# Refining a minibinder against aminoglycoside phosphotransferase

The target is aminoglycoside phosphotransferase from Actinomycetes.

Target sequence: MTIPDTWSRAVWRREAAPAIPSVQVTGGHMTSDGTRHHADYVGDSLWVVDYLPGRQLTREQATAAMRIAVAPERLEVDRWASLLGLTAAEARGFAELPVSA

Starting binder sequence: MSAEEFARIAERRFRRFLRRISGLMSEGFGETALGLLLMYLRKASSAEEVRRNLEIFARYLRRFLEAMGNEEAAERLDEFYRAVLEEAEEAERQ

The two are predicted to dock like this:
């Protein structure tokens, strides 16, 4: 008896990848339960995210921005930030700025 | 002076600031920062509100730049803010 089968499987399961933050899209409006940020469709396959107000984004980019806004600090967001032309630090900083005075 | 005149001074000088720091930040930074400034300025209905919103924006952006370790951009931001206030004050005196 060398290694218990259940012990090996338990170790592998504990190394499961962290969950990707969910984003809901309804009627041209993009939301998520973990943030008050949102994105809106503005035509021509373009979206605007509230914390990136000067940018017209693809759906993939807007989804990435929403995932960054919800992501816990330990989750790496570099791939999503690069879709926005930002570093992870820049993207997280913009998501944390107050959007109203 | 009017809110609109003050906002035009701030926008013009901020675009200059963004050009001066363009090699220090990622490509998407400038678009995003300008959009945020314009949103802050458009909410103001008086010159005093423009001044307050600009101060809030500049203070937060400075902290942001400092947190990223970009002291050169933070210095350029200080120069931008001072220049806007000086130009606005000069315009008020005519």
């Amino acid at each position: 008896m060398t290694i218990p089968d259940t012990w090996s499987r338990a170790v592998w399961r504990r190394e499961a990848a962290p969950a990707i933050p969910s984003v809901q899209v309804t009627g041209g409006h993009m939301t998520s339960d973990g943030t008050r940020h949102h994105a809106d469709y503005v035509g021509d396959s373009l979206w605007v995210v509230d914390y990136l107000p000067g940018r017209q984004l693809t759906r993939e980019q807007a989804t990435a921005a929403m995932r960054i806004a919800v992501a816990p600090e330990r989750l790496e967001v570099d791939r999503w930030a690069s879709l926005l032309g930002l570093t992870a630090a820049e993207a997280r900083g913009f998501a944390e700025l107050p959007v109203s005075a | 002076m009017s809110a609109e005149e003050f906002a035009r001074i701030a926008e013009r000088r901020f675009r200059r600031f963004l050009r001066r720091i363009s090699g220090l930040m990622s490509e998407g930074f400038g678009e995003t920062a300008l959009g945020l400034l314009l949103m802050y300025l458009r909410k103001a209905s008086s010159a005093e509100e423009v001044r307050r919103n600009l101060e809030i924006f500049a203070r937060y952006l400075r902290r942001f730049l400092e947190a990223m370790g970009n002291e050169e951009a933070a210095e350029r931001l200080d120069e931008f803010y001072r220049a806007v206030l000086e130009e606005a004050e000069e315009a008020e005196r005519q």

All structures and binding effects here are computed rather than measured, and may be mistaken.

## 1. F29Y, K43R and N53I

F29Y, K43R and N53I are evaluated together for binding, and the prediction is strongly unfavorable. In binder helix 2, Y29 still lies against target E90 and F94, while R43 only grazes the target. Position 53, in helix 3, makes no stable contact in either form. Burying the tyrosine hydroxyl may be costly, and binder F64 also loses target F94. The starting design remains the template, the best design so far.

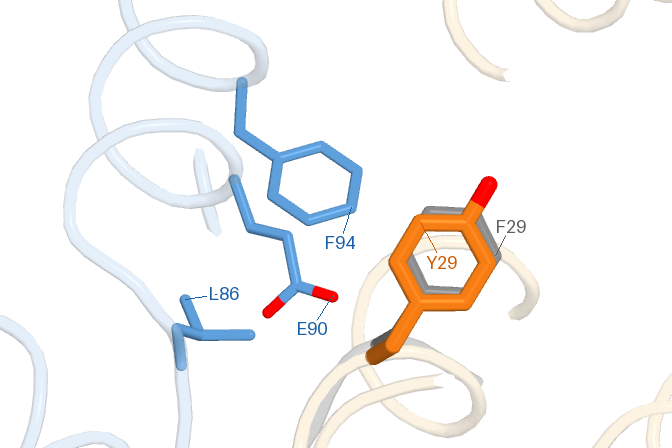
F29Y near target L86, E90 and F94, with the old side chain gray, the new one orange and target residues blue. In every panel, a dashed line is a polar contact in that particular model; only those that persist from model to model count as bonds in the text.

## 2. M25V and E31Q

Carrying M25V and E31Q, the binder is predicted to attach more firmly. In helix 2, Q31 replaces a salt bridge to target R55 with a hydrogen bond, while the shorter loop residue V25 largely withdraws from target E90. These contacts do not readily explain the gain. This variant becomes the template.

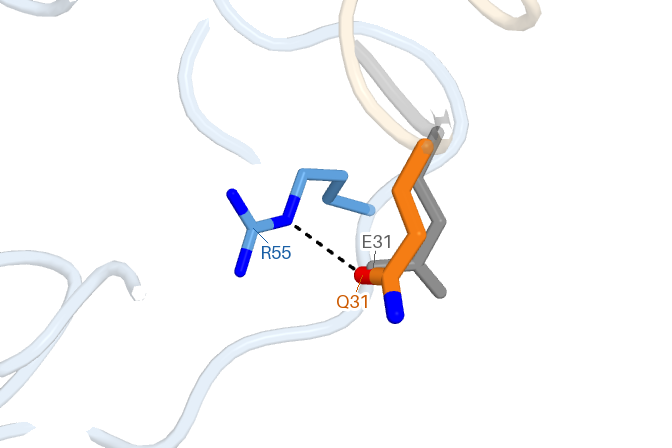
E31Q beside target R55.

## 3. E27R, M39F and F64D

Consider E27R, M39F and F64D. Relative to the template, predicted affinity is lowered. Binder positions 27 and 39 keep their contacts, but D64 gives up the ring's packing against target E90 and F94 and brings a negative charge near target E96. Lost packing and repulsion are plausible causes. The template is unchanged.

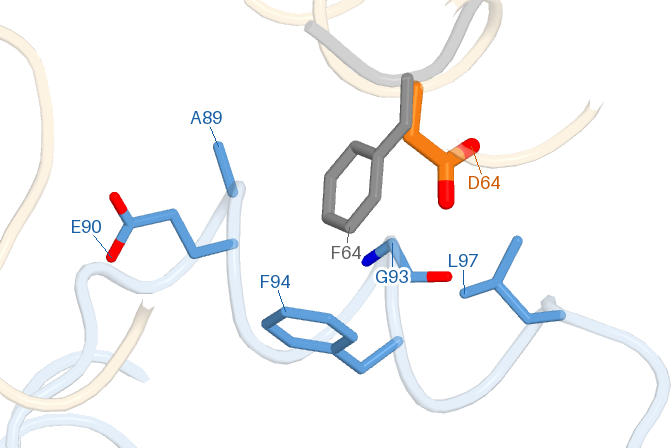
F64D near target E90, G93 and F94.

## 4. F64L

F64L is evaluated alone, and the binding prediction is favorable. Leucine keeps target G93 and F94 while exchanging contact with E90 for L97. An aliphatic side chain appears to suit this largely nonpolar patch better than a broad ring. The mutation is carried forward.

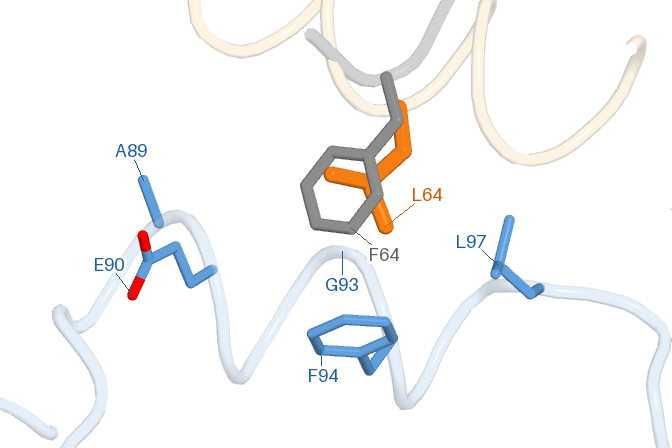
F64L among target E90, G93, F94 and L97.

## 5. Q31A, A33P and L64N

With Q31A, A33P and L64N, the binder is expected to attach less firmly. A31 cannot hydrogen-bond to target R55 through its side chain, and polar N64 loses target F94. P33 gains packing with F94, but proline may distort binder helix 2. Any of these could contribute, and the template stays.

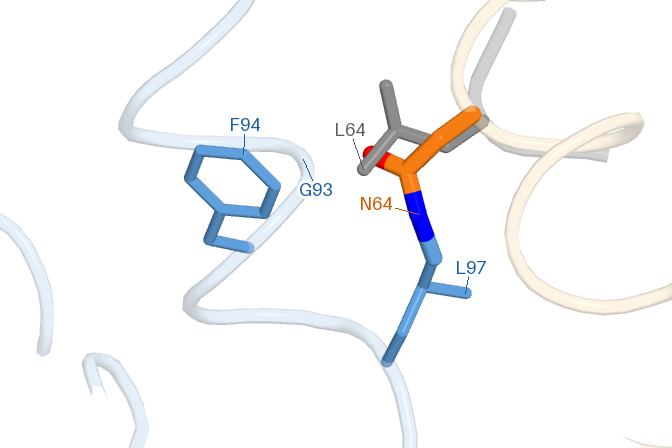
L64N near target G93, F94 and L97.

## 6. G28A

G28A lowers predicted affinity relative to the template. Binder G28, early in helix 2, forms a backbone-to-backbone hydrogen bond with target G85. Alanine instead rests against target G85 and L86, suggesting that its methyl group keeps the backbones apart. Contacts gained elsewhere apparently do not compensate, so glycine is retained.

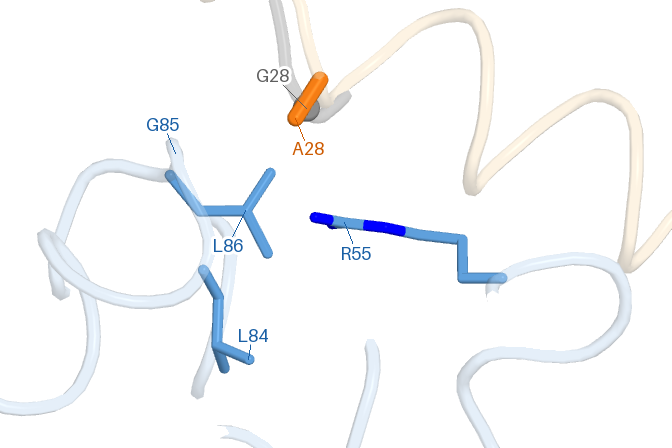
G28A beside target G85 and L86.

## 7. S26T, F29I and L36E

For S26T, F29I and L36E, the predicted effect on binding is strongly unfavorable. In the template, loop residue S26 hydrogen-bonds to target G85 and E90, while binder F29 and L36 cover target F94. The variant cannot be placed reliably, so its contacts are unknown. A charge at nonpolar position 36 is one possible cause. The template stands.

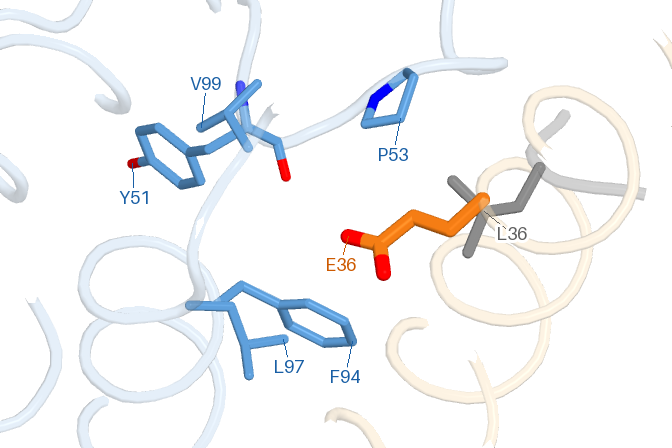
L36E with target P53, F94 and V99.

## 8. V25M, E27P and M39N

Carrying V25M, E27P and M39N, the binder is predicted to hold the target more firmly. N39 keeps contact with target P53 and adds a hydrogen bond to the backbone of target V99, while binder Y40 gains packing with target P98 and S100. Positions 25 and 27 remain peripheral, although proline may stiffen their loop. No single mutation can be credited, and all three enter the template.

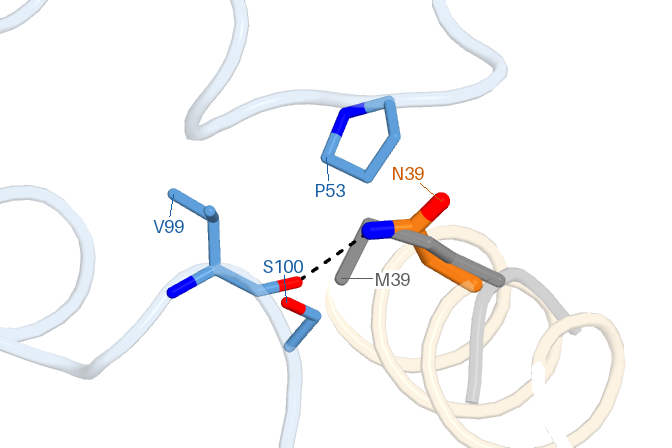
M39N near target P53, V99 and S100.

## 9. Y60R

Consider Y60R. Predicted affinity is neither clearly raised nor lowered. This helix 3 position loses target L97, keeps P98 and gains a hydrogen bond to the backbone of S100. Arginine's long chain and polar tip seem to offset the missing ring. The template keeps tyrosine.

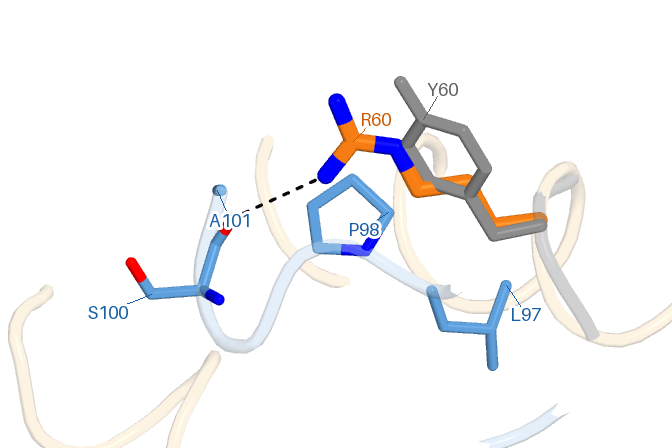
Y60R near target L97, P98 and S100.

## 10. A33I and Y60Q

A33I and Y60Q are assessed as a pair, and the binding prediction is strongly unfavorable. I33 still meets target F94, but Q60 only brushes target L97 and P98. Binder N39 and Y40 also lose their hydrogen bonds to the target backbone. Crowding at 33 or thinner packing at 60 could be responsible. Neither mutation is kept.

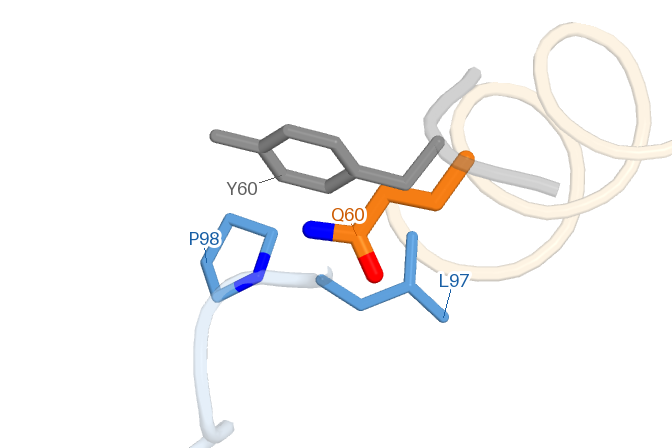
Y60Q beside target L97 and P98.

## 11. Q31N

With Q31N, the binder is expected to attach about as firmly as before. The shorter amide scarcely reaches target R55, against which glutamine rests, suggesting that this contact contributes little. The template retains Q31.

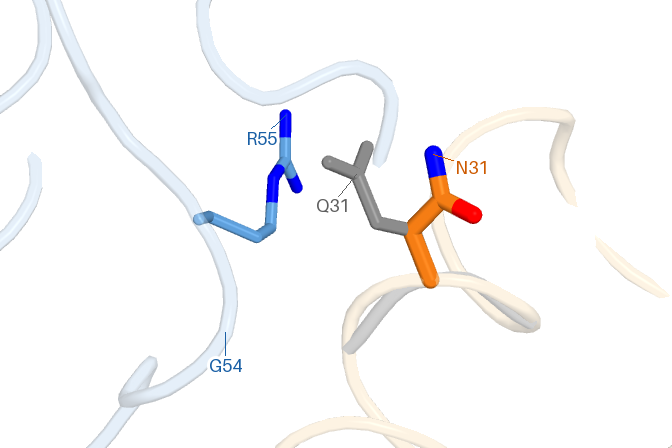
Q31N near target G54 and R55.

## 12. T32Q, L36V and V50A

Consider T32Q, L36V and V50A. Predicted affinity falls sharply. Q32 trades a hydrogen bond to target R55 for one to the backbone of target Y51, and V36 no longer reaches target V99. Binder L64 also loses target F94 and L97, suggesting a shifted fit. Position 50 has no lasting target contact but might affect the binder's fold. The template is unchanged.

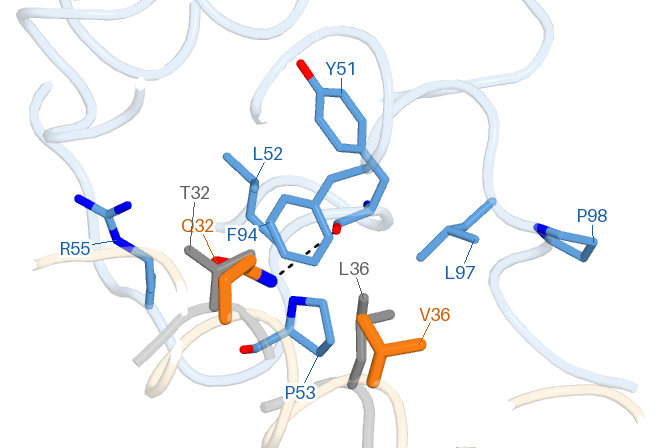
T32Q and L36V among target Y51, L52, P53, R55 and F94.

## 13. Q31E and L64I

For Q31E with L64I, the computed effect on binding is strongly unfavorable. E31 restores the salt bridge to target R55, and I64 meets the same target residues as leucine. Elsewhere, binder L36 loses packing with target V99, and binder Y40 with P98 and V99. Isoleucine's branching near the backbone may alter the fit, though the local contacts do not explain so large a loss. The template stays.

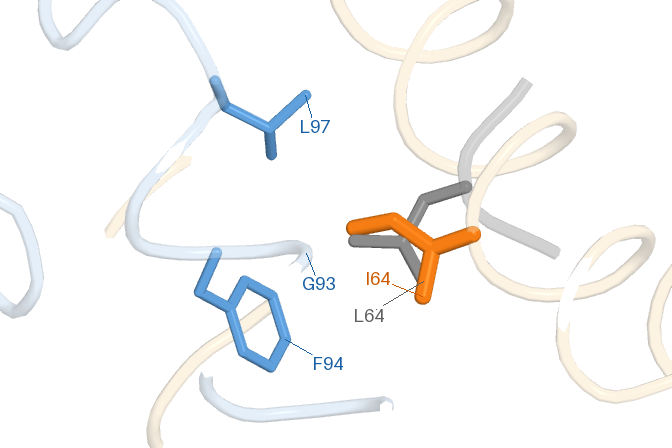
L64I near target G93, F94 and L97.

## 14. Q31E and L64F

Carrying Q31E and L64F, the binder is predicted to attach with roughly equal firmness. E31 again pairs with target R55, and F64 adds target E90 to leucine's contacts. This variant differs from the previous one only at position 64, which points to isoleucine as the liability there. The template keeps Q31 and L64.

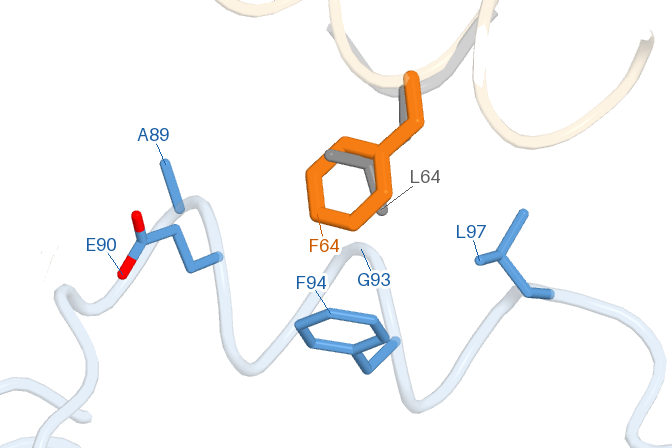
L64F among target E90, G93, F94 and L97.

## 15. Y40E

Relative to the template, Y40E lowers predicted affinity. In binder helix 2, tyrosine lies along target P98 through A101 and hydrogen-bonds to the P98 backbone. Glutamate offers only a hydrogen bond to target S100, and binder N39 loses its bond to target V99. The ring probably provides a surface for the target's tail to rest on. Y40 is retained.

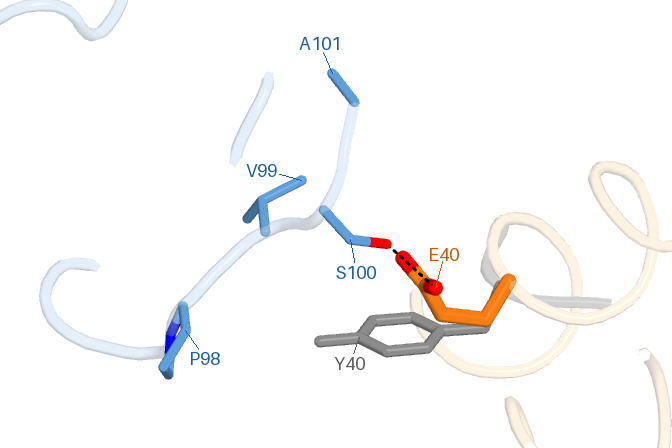
Y40E beside target P98, V99, S100 and A101.

## 16. S26Y and T32Y

S26Y and T32Y are evaluated for binding, and the prediction is strongly unfavorable. In the template, S26 hydrogen-bonds to target G85 and E90, and T32 fits against target L52 and F94. Tyrosine may be too large for either site, but the variant has no dependable modelled placement to test this against. The template stands.

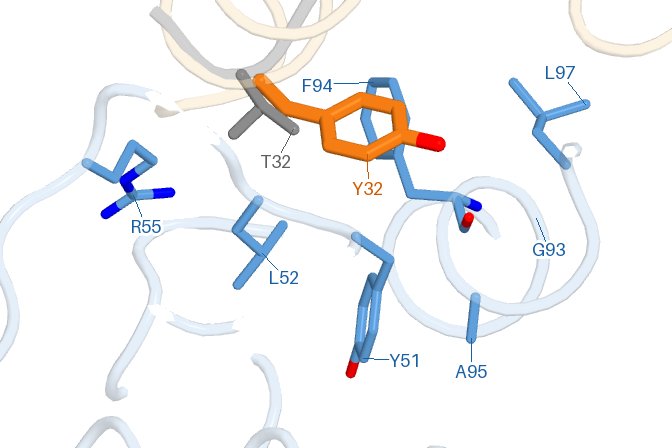
T32Y, with the variant overlaid on the template's pose, near target L52, R55 and F94.

## 17. L36T, Y40W and N53K

With L36T, Y40W and N53K, the binder is expected to attach less firmly. W40 hydrogen-bonds to the target backbone at P98 and V99, and K53 keeps contact with target A101. However, T36 only skims target P53 and F94, and binder L64 loses target F94 and L97. Reduced nonpolar packing is a likely cause. None of the mutations is kept.

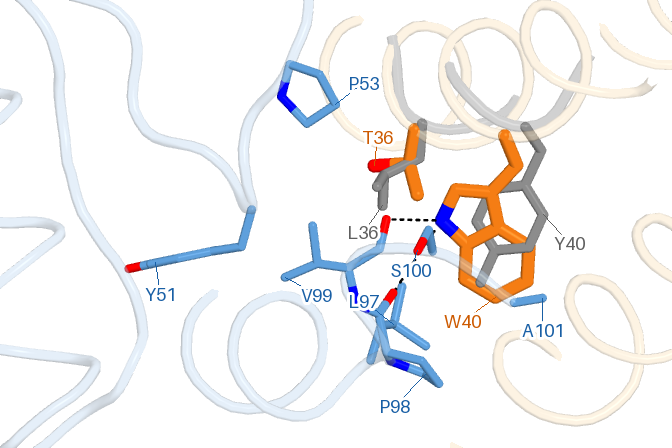
Y40W and L36T near target P53, P98, V99 and A101.

## 18. M25K, L36M and M68A

Consider M25K, L36M and M68A. Predicted affinity is lowered. M36 keeps target P53 but leaves F94 and V99 for Y51, and A68 gives up most of methionine's contact with target A89 and E90. K25 stays peripheral, although neighboring S26 loses its backbone hydrogen bond to target E90. The losses may add up, and the template is unchanged.

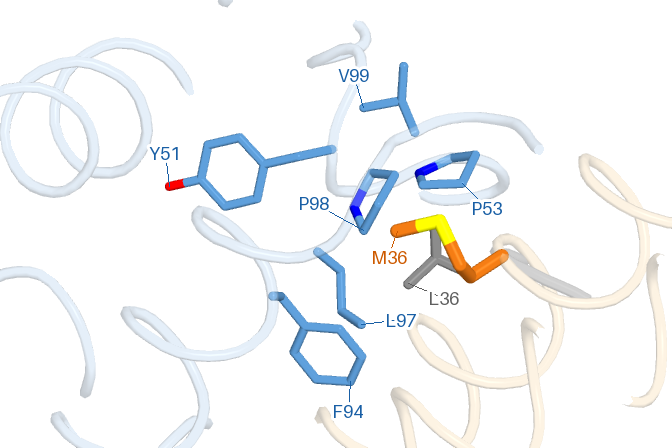
L36M among target Y51, P53, F94 and V99.

## The resulting design

Variant 8 is the best design overall. It differs from the start by E27P, E31Q, M39N and F64L, and is predicted to bind far better, with a confidently modelled interface.

Final binder sequence: MSAEEFARIAERRFRRFLRRISGLMSPGFGQTALGLLLNYLRKASSAEEVRRNLEIFARYLRRLLEAMGNEEAAERLDEFYRAVLEEAEEAERQ

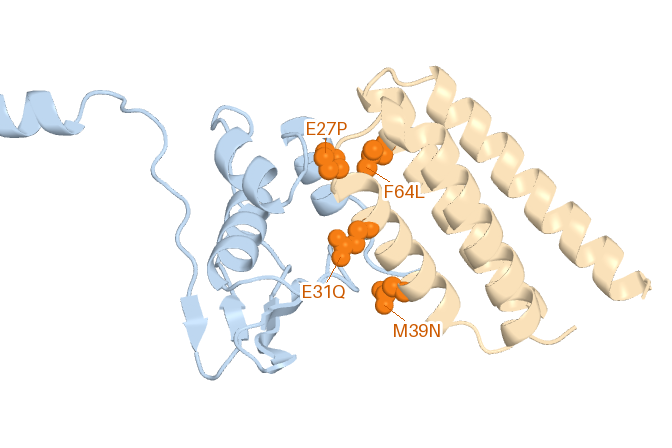
The final complex, with the target pale blue, the binder pale orange and side chains that differ from the start as orange spheres.

## What this target wants from a binder

The predictions favor nonpolar packing around target F94, supplied by binder F29, T32, A33, L36 and L64. Leucine does best at 64, with phenylalanine tolerated. Every variant replacing L36 fares worse, although each carries other mutations too.

On one flank, they favor small binder residues that hydrogen-bond: S26 to target G85 and E90, and G28 to the G85 backbone. On the other, they favor aromatic Y40 along the target's tail, supported by the amide of N39 and by tyrosine or arginine at 60. Binder position 31 accepts either amide, and a salt bridge to target R55 shows no evident advantage.

The clearest changes to avoid are added bulk at binder position 28, glutamate at 40 and isoleucine at 64. Combined mutations also argue, less directly, against larger residues at 26, 32 and 33, replacement of F29, and polar or charged side chains at 36 and 64.